Antibody Fv designs against a Panagrolaimus BTB domain-containing protein

Target sequence: MGSGMKEAVENRIYIDDFTFEAVKLVIEYLYERNIRNKINEENAYELLHFADKYDVRGLKHVLQDVLMQKITVPNVCMFANMSITSNAHELRECCICFLLKCVGKSVIADVQALDDEISCEVGRRSLL

Starting Fv: VH: QVQLQESGPGLVAPSQSLSITCTVSGFSLTDYDVNWVRQPPGKGLEWLGMIYYKGRKYYNSALKSRLSISKDNSKSQVFLKMNSLHTDDTARYYCARDRPRSLAYWGQGTTVTVSS VL: DIVLTQSPASLSASVGETVTITCRASGNVAGPLAWYQQKQGKSPQLLVYYASNLADGVPSRFSGSGSGTQYSLKINSLQPDDFGSYYCQHQYPRATFGGGTKLEIK

In silico complex, binder last:
């Protein structure tokens, strides 16, 4: 991550569309601090959105690595939907695979909220 | 200064289509998502859908067969179309810009009456 | 889609009282829950985003709290300007609003 990106993020610390807490974590990441233990369900969406919007590719990979380890039956639909809106392709694939393992075995409470692209792909693969 | 302004037809007959334009200023549609919300007279807020800054669209599940959202980034306009109107679609229609997943800026809304 | 159930549907209170409005989600909505105030004839105004962050210009007597499926908006020391309707809302990315709570002067 180049120094120009660090300065751009620092100059935007009070931008209207992100919380101070999210921007602070991005700055910590850009100054090469380990933020993995600070990524959770509550901040995941905002951090992925930030990384996609401002093209912070290293952060997007770190976020996906962490979130793929945290997929559960209660959260998989939320994580799958985040992966679509933030172009998080590794997370998307991991969520699809998780959902496929749930077919016929687990009830997914939030399945009605699942993005149509994901539910269609799960349906398609389940017939193979 | 962030502003959104809705423009719609006012009165529309049942079975026809509704078209509303949201004209925005003070920000770029390439940077921010825009949402559509309606409010029937005397009732609560109902989210209709959104267009993501990169163009992906999401719709209220109960209404998605009748809804279409699009935008023209160069004209700073977002469009809502709703087909097959019935009187229950009478409402004030708002567009709003989000602070990711919260609606910080709202237009004044435009009233649409669906009546014979 | 997630359903948001607000309680109470209506509430009468006097100036100076403290009130709490609750919002219960049908599933985990972690993070992106918001609260809005709407005065009669006006557009909604954002009060709280991400469950507990006050929007710019919102008085500190408003506070949001909660996580998972249970959320609250608390208004300390009610002022005359606080009467109106209040809505919770989540985004996931599809959004939904709670049914609203009308706060009236006693």
């Amino acid at each position: 991550m180049g120094s120009g990106m660090k300065e751009a993020v620092e100059n935007r610390i009070y931008i209207d569309d992100f919380t101070f807490e999210a921007v602070k974590l991005v700055i910590e990441y850009l100054y090469e601090r380990n933020i993995r233990n600070k990524i959770n369900e509550e901040n995941a969406y905002e951090l992925l959105h930030f990384a996609d919007k401002y093209d912070v590719r290293g952060l997007k990979h770190v976020l996906q690595d962490v979130l793929m380890q945290k997929i559960t039956v209660p959260n998989v639909c939320m994580f799958a939907n985040m992966s679509i809106t933030s172009n998080a392709h590794e997370l998307r694939e991991c969520c699809i695979c998780f959902l496929l393992k749930c077919v016929g075995k687990s009830v997914i409470a939030d399945v009605q909220a699942l993005d149509d692209e994901i539910s269609c792909e799960v349906g398609r693969r389940s017939l193979l | 200064q962030v502003q959104l302004q809705e423009s719609g037809p006012g009165l529309v007959a049942p079975s026809q289509s509704l078209s509303i334009t949201c004209t925005v200023s003070g920000f770029s549609l390439t940077d921010y998502d825009v949402n559509w919300v309606r409010q029937p007279p005397g009732k609560g807020l109902e989210w209709l859908g959104m267009i993501y800054y990169k163009g992906r669209k999401y719709y209220n599940s109960a209404l998605k067969s009748r809804l279409s959202i699009s935008k023209d980034n160069s004209k700073s306009q977002v469009f809502l179309k709703m087909n097959s109107l019935h009187t229950d679609d009478t409402a004030r229609y708002y567009c709003a810009r989000d602070r990711p997943r919260s609606l910080a800026y709202w237009g004044q809304g435009t009233t649409v009456t669906v009546s014979s | 889609d997630i359903v948001l159930t607000q309680s109470p549907a209506s509430l009468s209170a006097s100036v100076g009282e403290t009130v709490t409005i609750t919002c219960r989600a049908s599933g985990n909505v972690a993070g992106p829950l918001a609260w809005y105030q709407q005065k009669q004839g006006k557009s909604p105004q954002l009060l709280v985003y991400y469950a507990s962050n006050l929007a710019d210009g919102v008085p500190s007597r408003f506070s949001g709290s909660g996580s998972g499926t249970q959320y609250s908006l608390k208004i300390n020391s009610l002022q005359p300007d606080d009467f109106g309707s209040y809505y919770c809302q989540h985004q996931y990315p599809r959004a939904t609003f709670g049914g609203g709570t009308k706060l009236e002067i006693k």

The starting heavy chain covers the target's D16–F18 loop and helical H49, D52 and K53, and reaches I84 and T85. The light chain meets T19, E46, M78, N81 and the stretch from D110 to L114. Much of this surface is acidic.

Binder residues are marked heavy or light and numbered sequentially along each chain; unmarked residues are the target's. All structures and outcomes are computed, with no affinity measurements behind them. The parent is the best design so far.

1. Heavy Y52R + heavy R56G + heavy A104K. Heavy Y52 hydrogen-bonds to H49 and the T85 backbone, heavy R56 touches I84 and pairs with E117, and heavy A104 makes no steady contact. Predicted binding is about on par with the parent, which stays. Heavy R52 keeps the T85 bond, while the other new residues are disengaged. The E117 salt bridge appears dispensable in this combination.

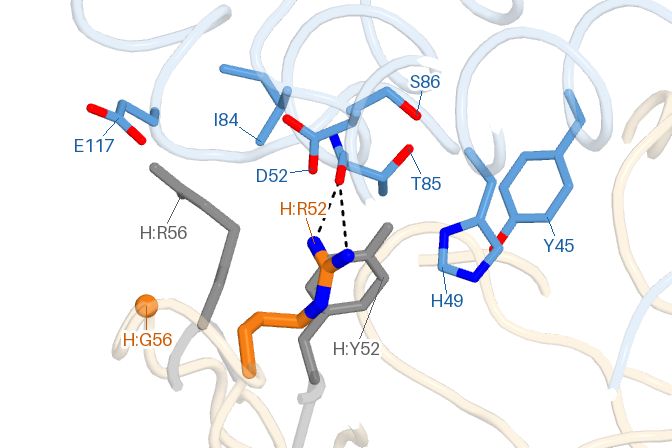
Heavy Y52R + heavy R56G near target H49, T85 and E117, with old side chains gray, new ones orange and target residues blue. These views use one predicted model apiece and draw its polar contacts as dashes; only those that persist from model to model count as bonds in the text.

2. Heavy Y53D + light N28D + light Y49K. Heavy Y53 rests against H49 and K53, bonding to D52 and the K53 backbone. Light N28 bonds to E41, and light Y49 touches T19. The mutations are predicted to destabilize the complex and are dropped. No reliable binding mode emerges. Placing aspartates near D52 and E41 may cause repulsion, though no mutation is isolated.

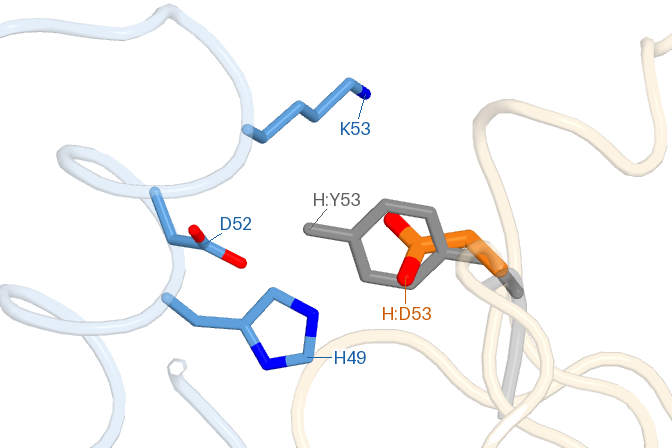
Heavy Y53D beside target H49, D52 and K53.

3. Heavy P100F. The proline sits against D17, F18 and H49. The mutant is expected to bind tighter and becomes the parent. Heavy F100 keeps D17 and F18 and reaches T19, while heavy R101 picks up H49. The larger ring probably covers this loop more fully.

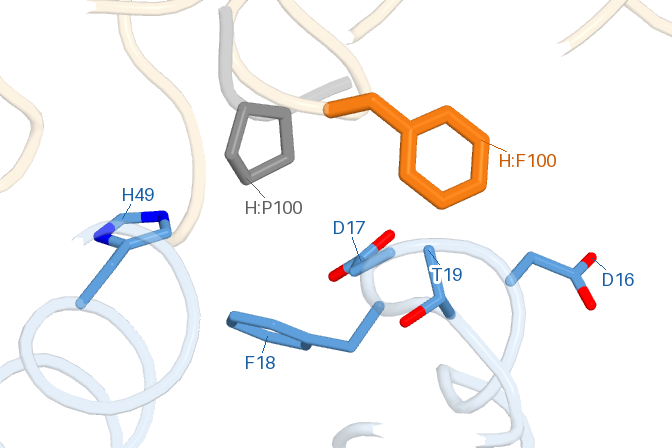
Heavy P100F among target D17, F18, T19 and H49.

4. Heavy Y52F + heavy Y53R + light G27K. Both heavy tyrosines now bond to D52, with heavy Y52 also holding the T85 backbone and heavy Y53 holding K53. Light G27 grazes D110. Predicted affinity falls far below the parent's, and the design is discarded. It cannot be placed reliably on the target. Heavy Y53 is replaced here as in design 2, suggesting that charge is a poor substitute for its ring and hydroxyl.

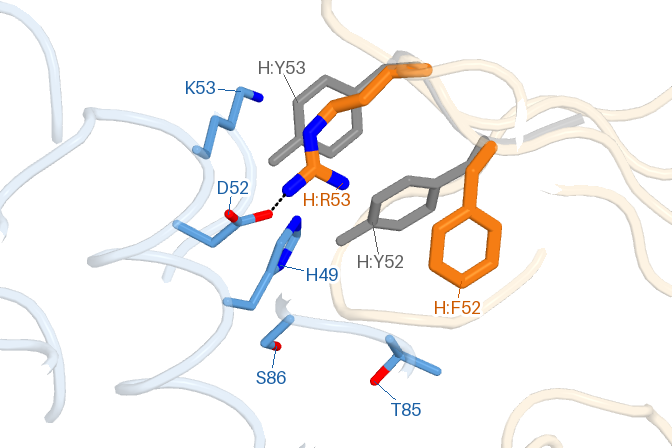
Heavy Y52F + heavy Y53R near target D52, K53 and T85.

5. Heavy R101N + light N28V. Heavy R101 bonds to Y45 and lies against Y45 and H49; light N28 bonds to the P74 backbone. The design ranks below the parent in predicted binding and is set aside. Heavy N101 still touches Y45 but bonds to H49, light V28 meets D110, and heavy F100 loses D17. Arginine's reach and charge may suit this acidic neighbourhood better.

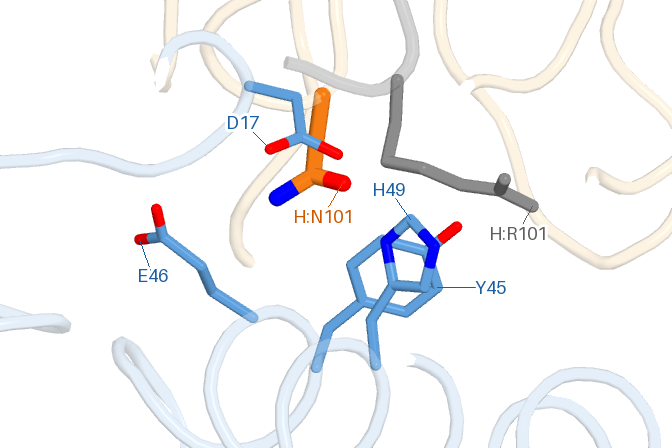
Heavy R101N near target Y45, E46 and H49.

6. Heavy F100H + light Y92F. Heavy F100 spans D17 to T19, and light Y92 leans on N81. Computed binding shows a loss, so the parent stays. Heavy H100 gives up T19, while light F92 nestles among Y45, M78, N81 and M82. The smaller, more polar histidine may cost more than that added packing returns.

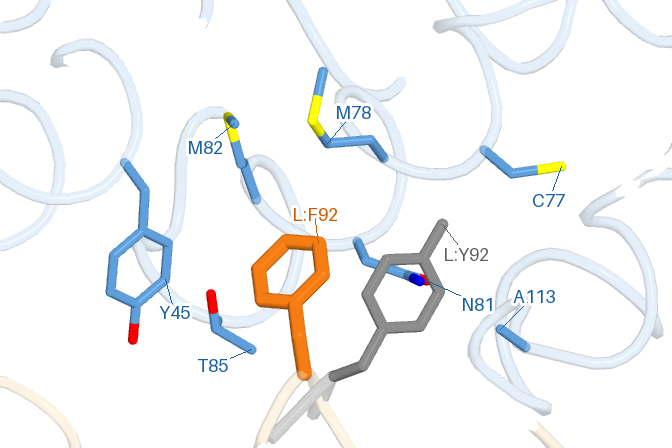
Light Y92F among target Y45, M78, N81 and M82.

7. Heavy K54Y + light Y49Q. Heavy K54 forms a salt bridge with D52 and bonds to its backbone; light Y49 only brushes T19. The pair is predicted to destabilize the complex severely and is dropped. The binding mode becomes uncertain. Losing the salt bridge is a plausible cause, but light Y49 is also replaced in design 2 and may matter beyond its faint contact.

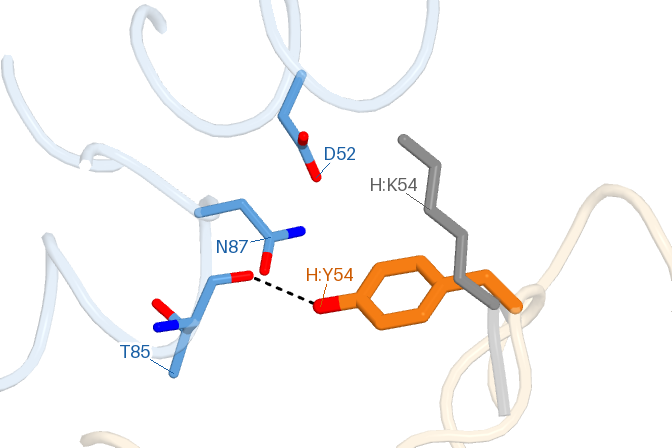
Heavy K54Y near target D52, T85 and N87.

8. Heavy D31Y + heavy Y52A + light P32T. The heavy D31 backbone bonds to K53, heavy Y52 bonds to D52 and T85, and light P32 touches Y45. The design is expected to bind much as before, and the parent stays. Heavy Y31 keeps the backbone bond and adds packing against target K53 and Y54, while heavy A52 and light T32 lose contact. Gains may offset losses, or heavy Y52 may contribute little.

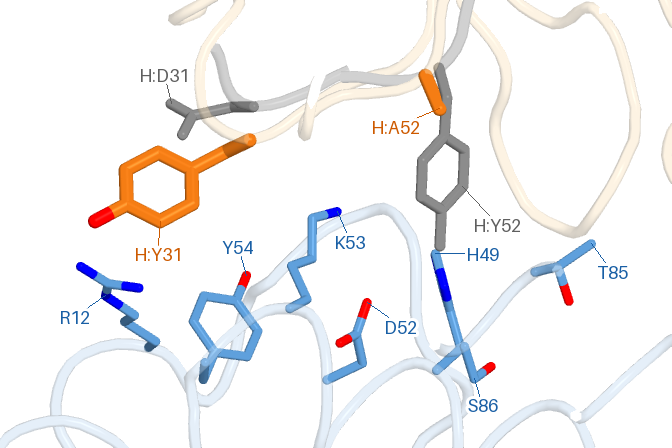
Heavy D31Y + heavy Y52A near target D52, K53, Y54 and T85.

9. Heavy R56K + heavy F100V. Heavy R56 pairs with E117, and heavy F100 covers D17 to T19. Modelled affinity stands below the parent's, and neither mutation is kept. Heavy K56 touches I84 without the salt bridge; heavy V100 gains a backbone bond to D17 but misses T19. Since design 1 tolerates losing heavy R56, the missing ring is the likelier cause.

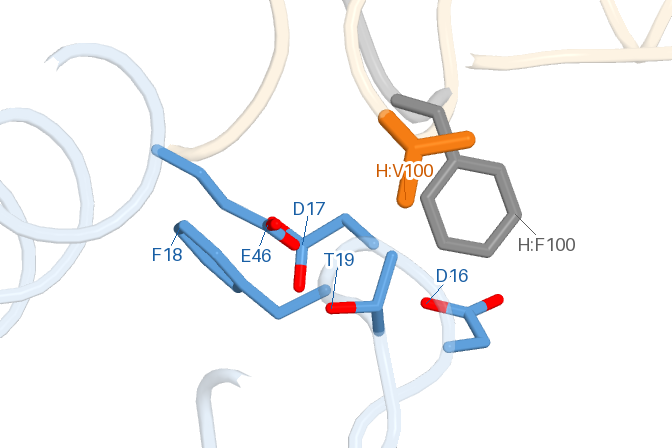
Heavy F100V beside target D17, F18 and T19.

10. Light P32I + light P93Y. Light P32 touches Y45, and light P93 rests on N81 and T85. The design is predicted to outrank the parent and replaces it. Light I32 only skims Y45, whereas light Y93 lies across I84, T85 and D115 and bonds to D115. The light Y92 backbone also gains a bond to Y45. Offering D115 a hydroxyl may help, although the mutations' effects are not separated.

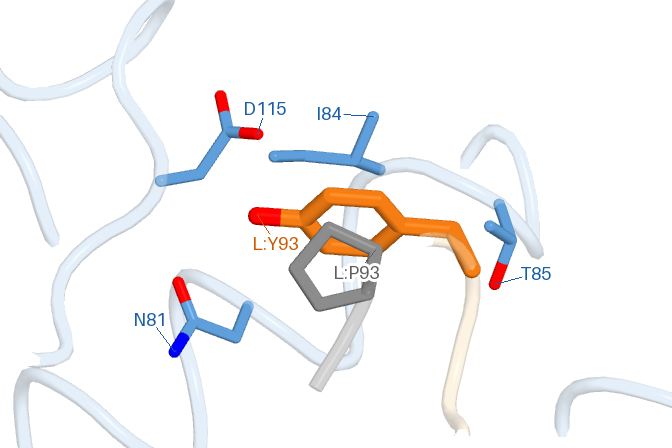
Light P93Y near target I84, T85 and D115.

11. Light Y50V + light R94K. Light Y50 lies against T19 and E46, and light R94 pairs with D115. The computed result is a loss in binding, and the parent stays. Light V50 retains only T19, and light K94 switches to D116. Either reduced coverage or the displaced salt bridge could be responsible.

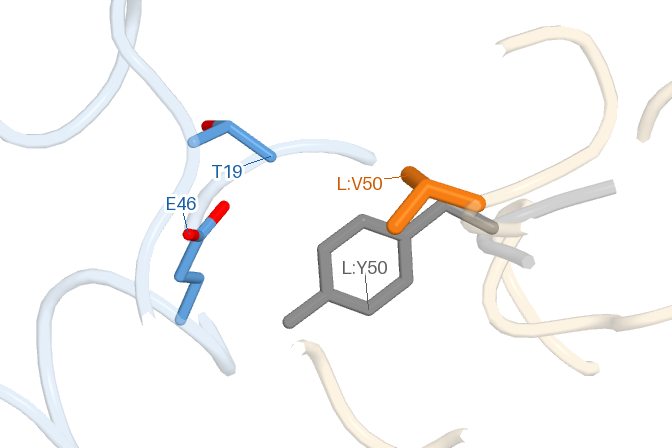
Light Y50V beside target T19 and E46.

12. Heavy F100P + light Y93P. These reversions replace the rings contacting D17 to T19 and I84, T85 and D115. They are predicted to destabilize the complex and are not kept. Heavy P100 touches D17 and H49, and light P93 returns to N81 and T85. Losing F18, T19 and the D115 bond fits the earlier gains from replacing these prolines.

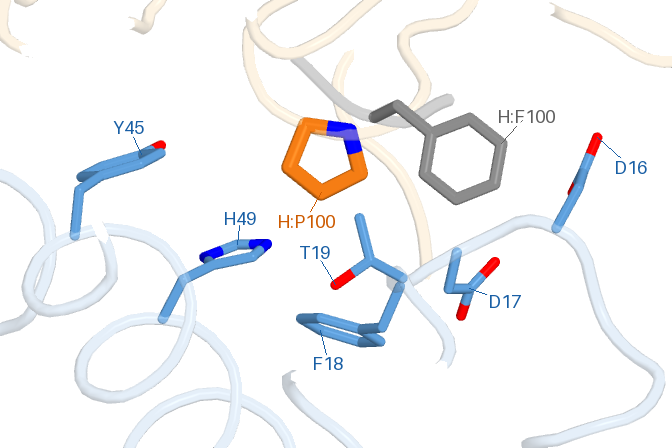
Heavy F100P near target D17, F18, T19 and H49.

13. Light N28M. The asparagine now sits against M78. Binding is expected to remain about the same, so the parent stays. Light M28 also touches M78, joined by light A30, while heavy Y53 and heavy K54 lose bonds to the target backbone. This position does not seem to need a polar side chain.

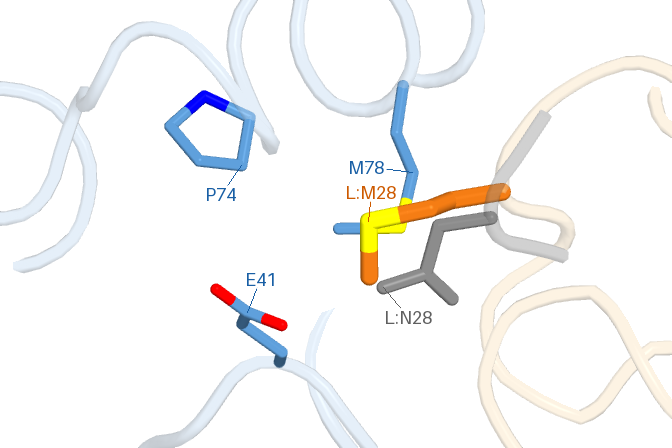
Light N28M near target E41, P74 and M78.

14. Heavy Y32F. The tyrosine hydrogen-bonds to D16. Predicted affinity is roughly level with the parent's, and the mutation is not adopted. Heavy F32 rests on D17 instead, suggesting that the hydroxyl adds little overall.

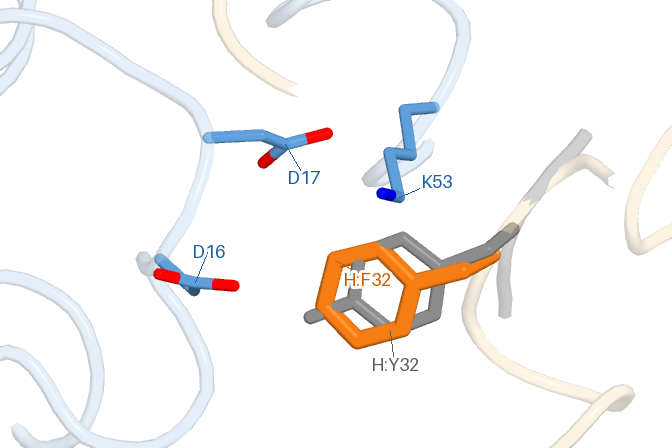
Heavy Y32F near target D16, D17 and K53.

15. Heavy Y52H + light A30H. Heavy Y52 touches T85 and bonds to its backbone; light A30 grazes E41, E42, M78 and M82. The design ranks alongside the parent in predicted binding, and the parent stays. Heavy H52 keeps the T85 bond, while light H30 meets M78 and bonds to D110. The Fv shifts and light N28 loses M78, so contacts may simply be exchanged.

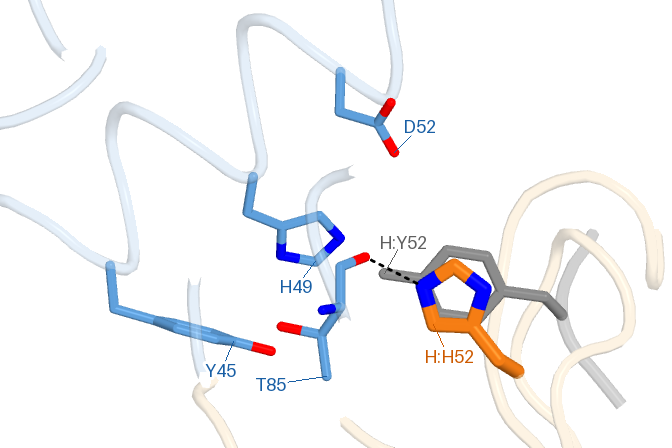
Heavy Y52H near target H49, D52 and T85.

16. Heavy Y32I + light N28M + light Y93S. Heavy Y32 bonds to D16, light N28 touches M78, and light Y93 covers I84 and T85 while bonding to D115. Computed binding shows a gain, making this the parent. Heavy I32 disengages, light M28 keeps M78, and light S93 preserves the D115 bond, so a hydroxyl may suffice there. Light N28M alone is about neutral, and the contacts do not explain the gain.

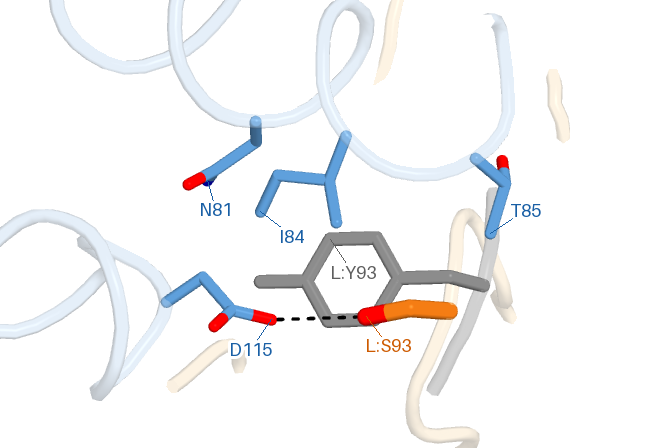
Light Y93S near target I84, T85 and D115.

17. Heavy Y52G + light M28L + light Y92F. Heavy Y52 bonds to D52 and T85, light M28 touches M78, and light Y92 contacts Y45, N81, M82 and T85. The mutations are predicted to stabilize the complex and are carried forward. Heavy G52 makes no steady contact, light L28 adds N75, and light F92 adds M78 and a backbone bond to Y45. Better nonpolar packing around M78 is a plausible reason, and would point to heavy F100H as the liability in design 6, though neither design isolates light Y92F.

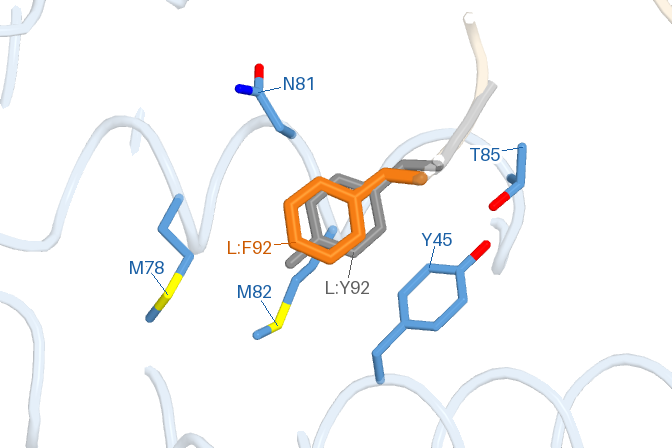
Light Y92F against target Y45, M78, N81, M82 and T85.

Design 17 is the best overall, with a confidently modelled interface and predicted binding far better than the start. It carries heavy Y32I + Y52G + P100F and light N28L + P32I + Y92F + P93S.

Final Fv: VH: QVQLQESGPGLVAPSQSLSITCTVSGFSLTDIDVNWVRQPPGKGLEWLGMIGYKGRKYYNSALKSRLSISKDNSKSQVFLKMNSLHTDDTARYYCARDRFRSLAYWGQGTTVTVSS VL: DIVLTQSPASLSASVGETVTITCRASGLVAGILAWYQQKQGKSPQLLVYYASNLADGVPSRFSGSGSGTQYSLKINSLQPDDFGSYYCQHQFSRATFGGGTKLEIK

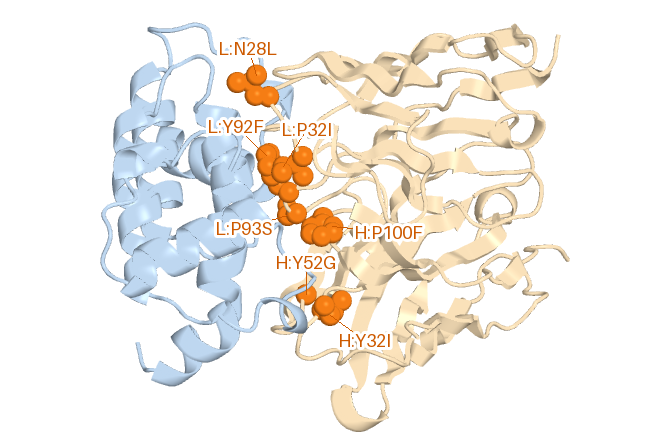
The final complex, with the target pale blue, the binder pale orange and side chains that differ from the start as orange spheres.

The predictions most clearly favor phenylalanine at heavy 100, covering D17 to T19. On evidence from combined mutations, they also favor heavy Y53 and heavy K54 around D52 and K53, heavy R101 at Y45, and light Y50 across T19 and E46. The M78 patch appears to suit nonpolar side chains at light 28 and light 92, while D115 suits a hydroxyl at light 93 and arginine at light 94. Heavy 32 and heavy 52 tolerate losing their contacts.

Designs predicted to bind worse counsel against smaller residues at heavy 100, charged residues at heavy 53, and removing the charge at heavy 54 or heavy 101. Aspartate at light 28 and replacements of light Y49 also warrant caution, though neither is tested alone.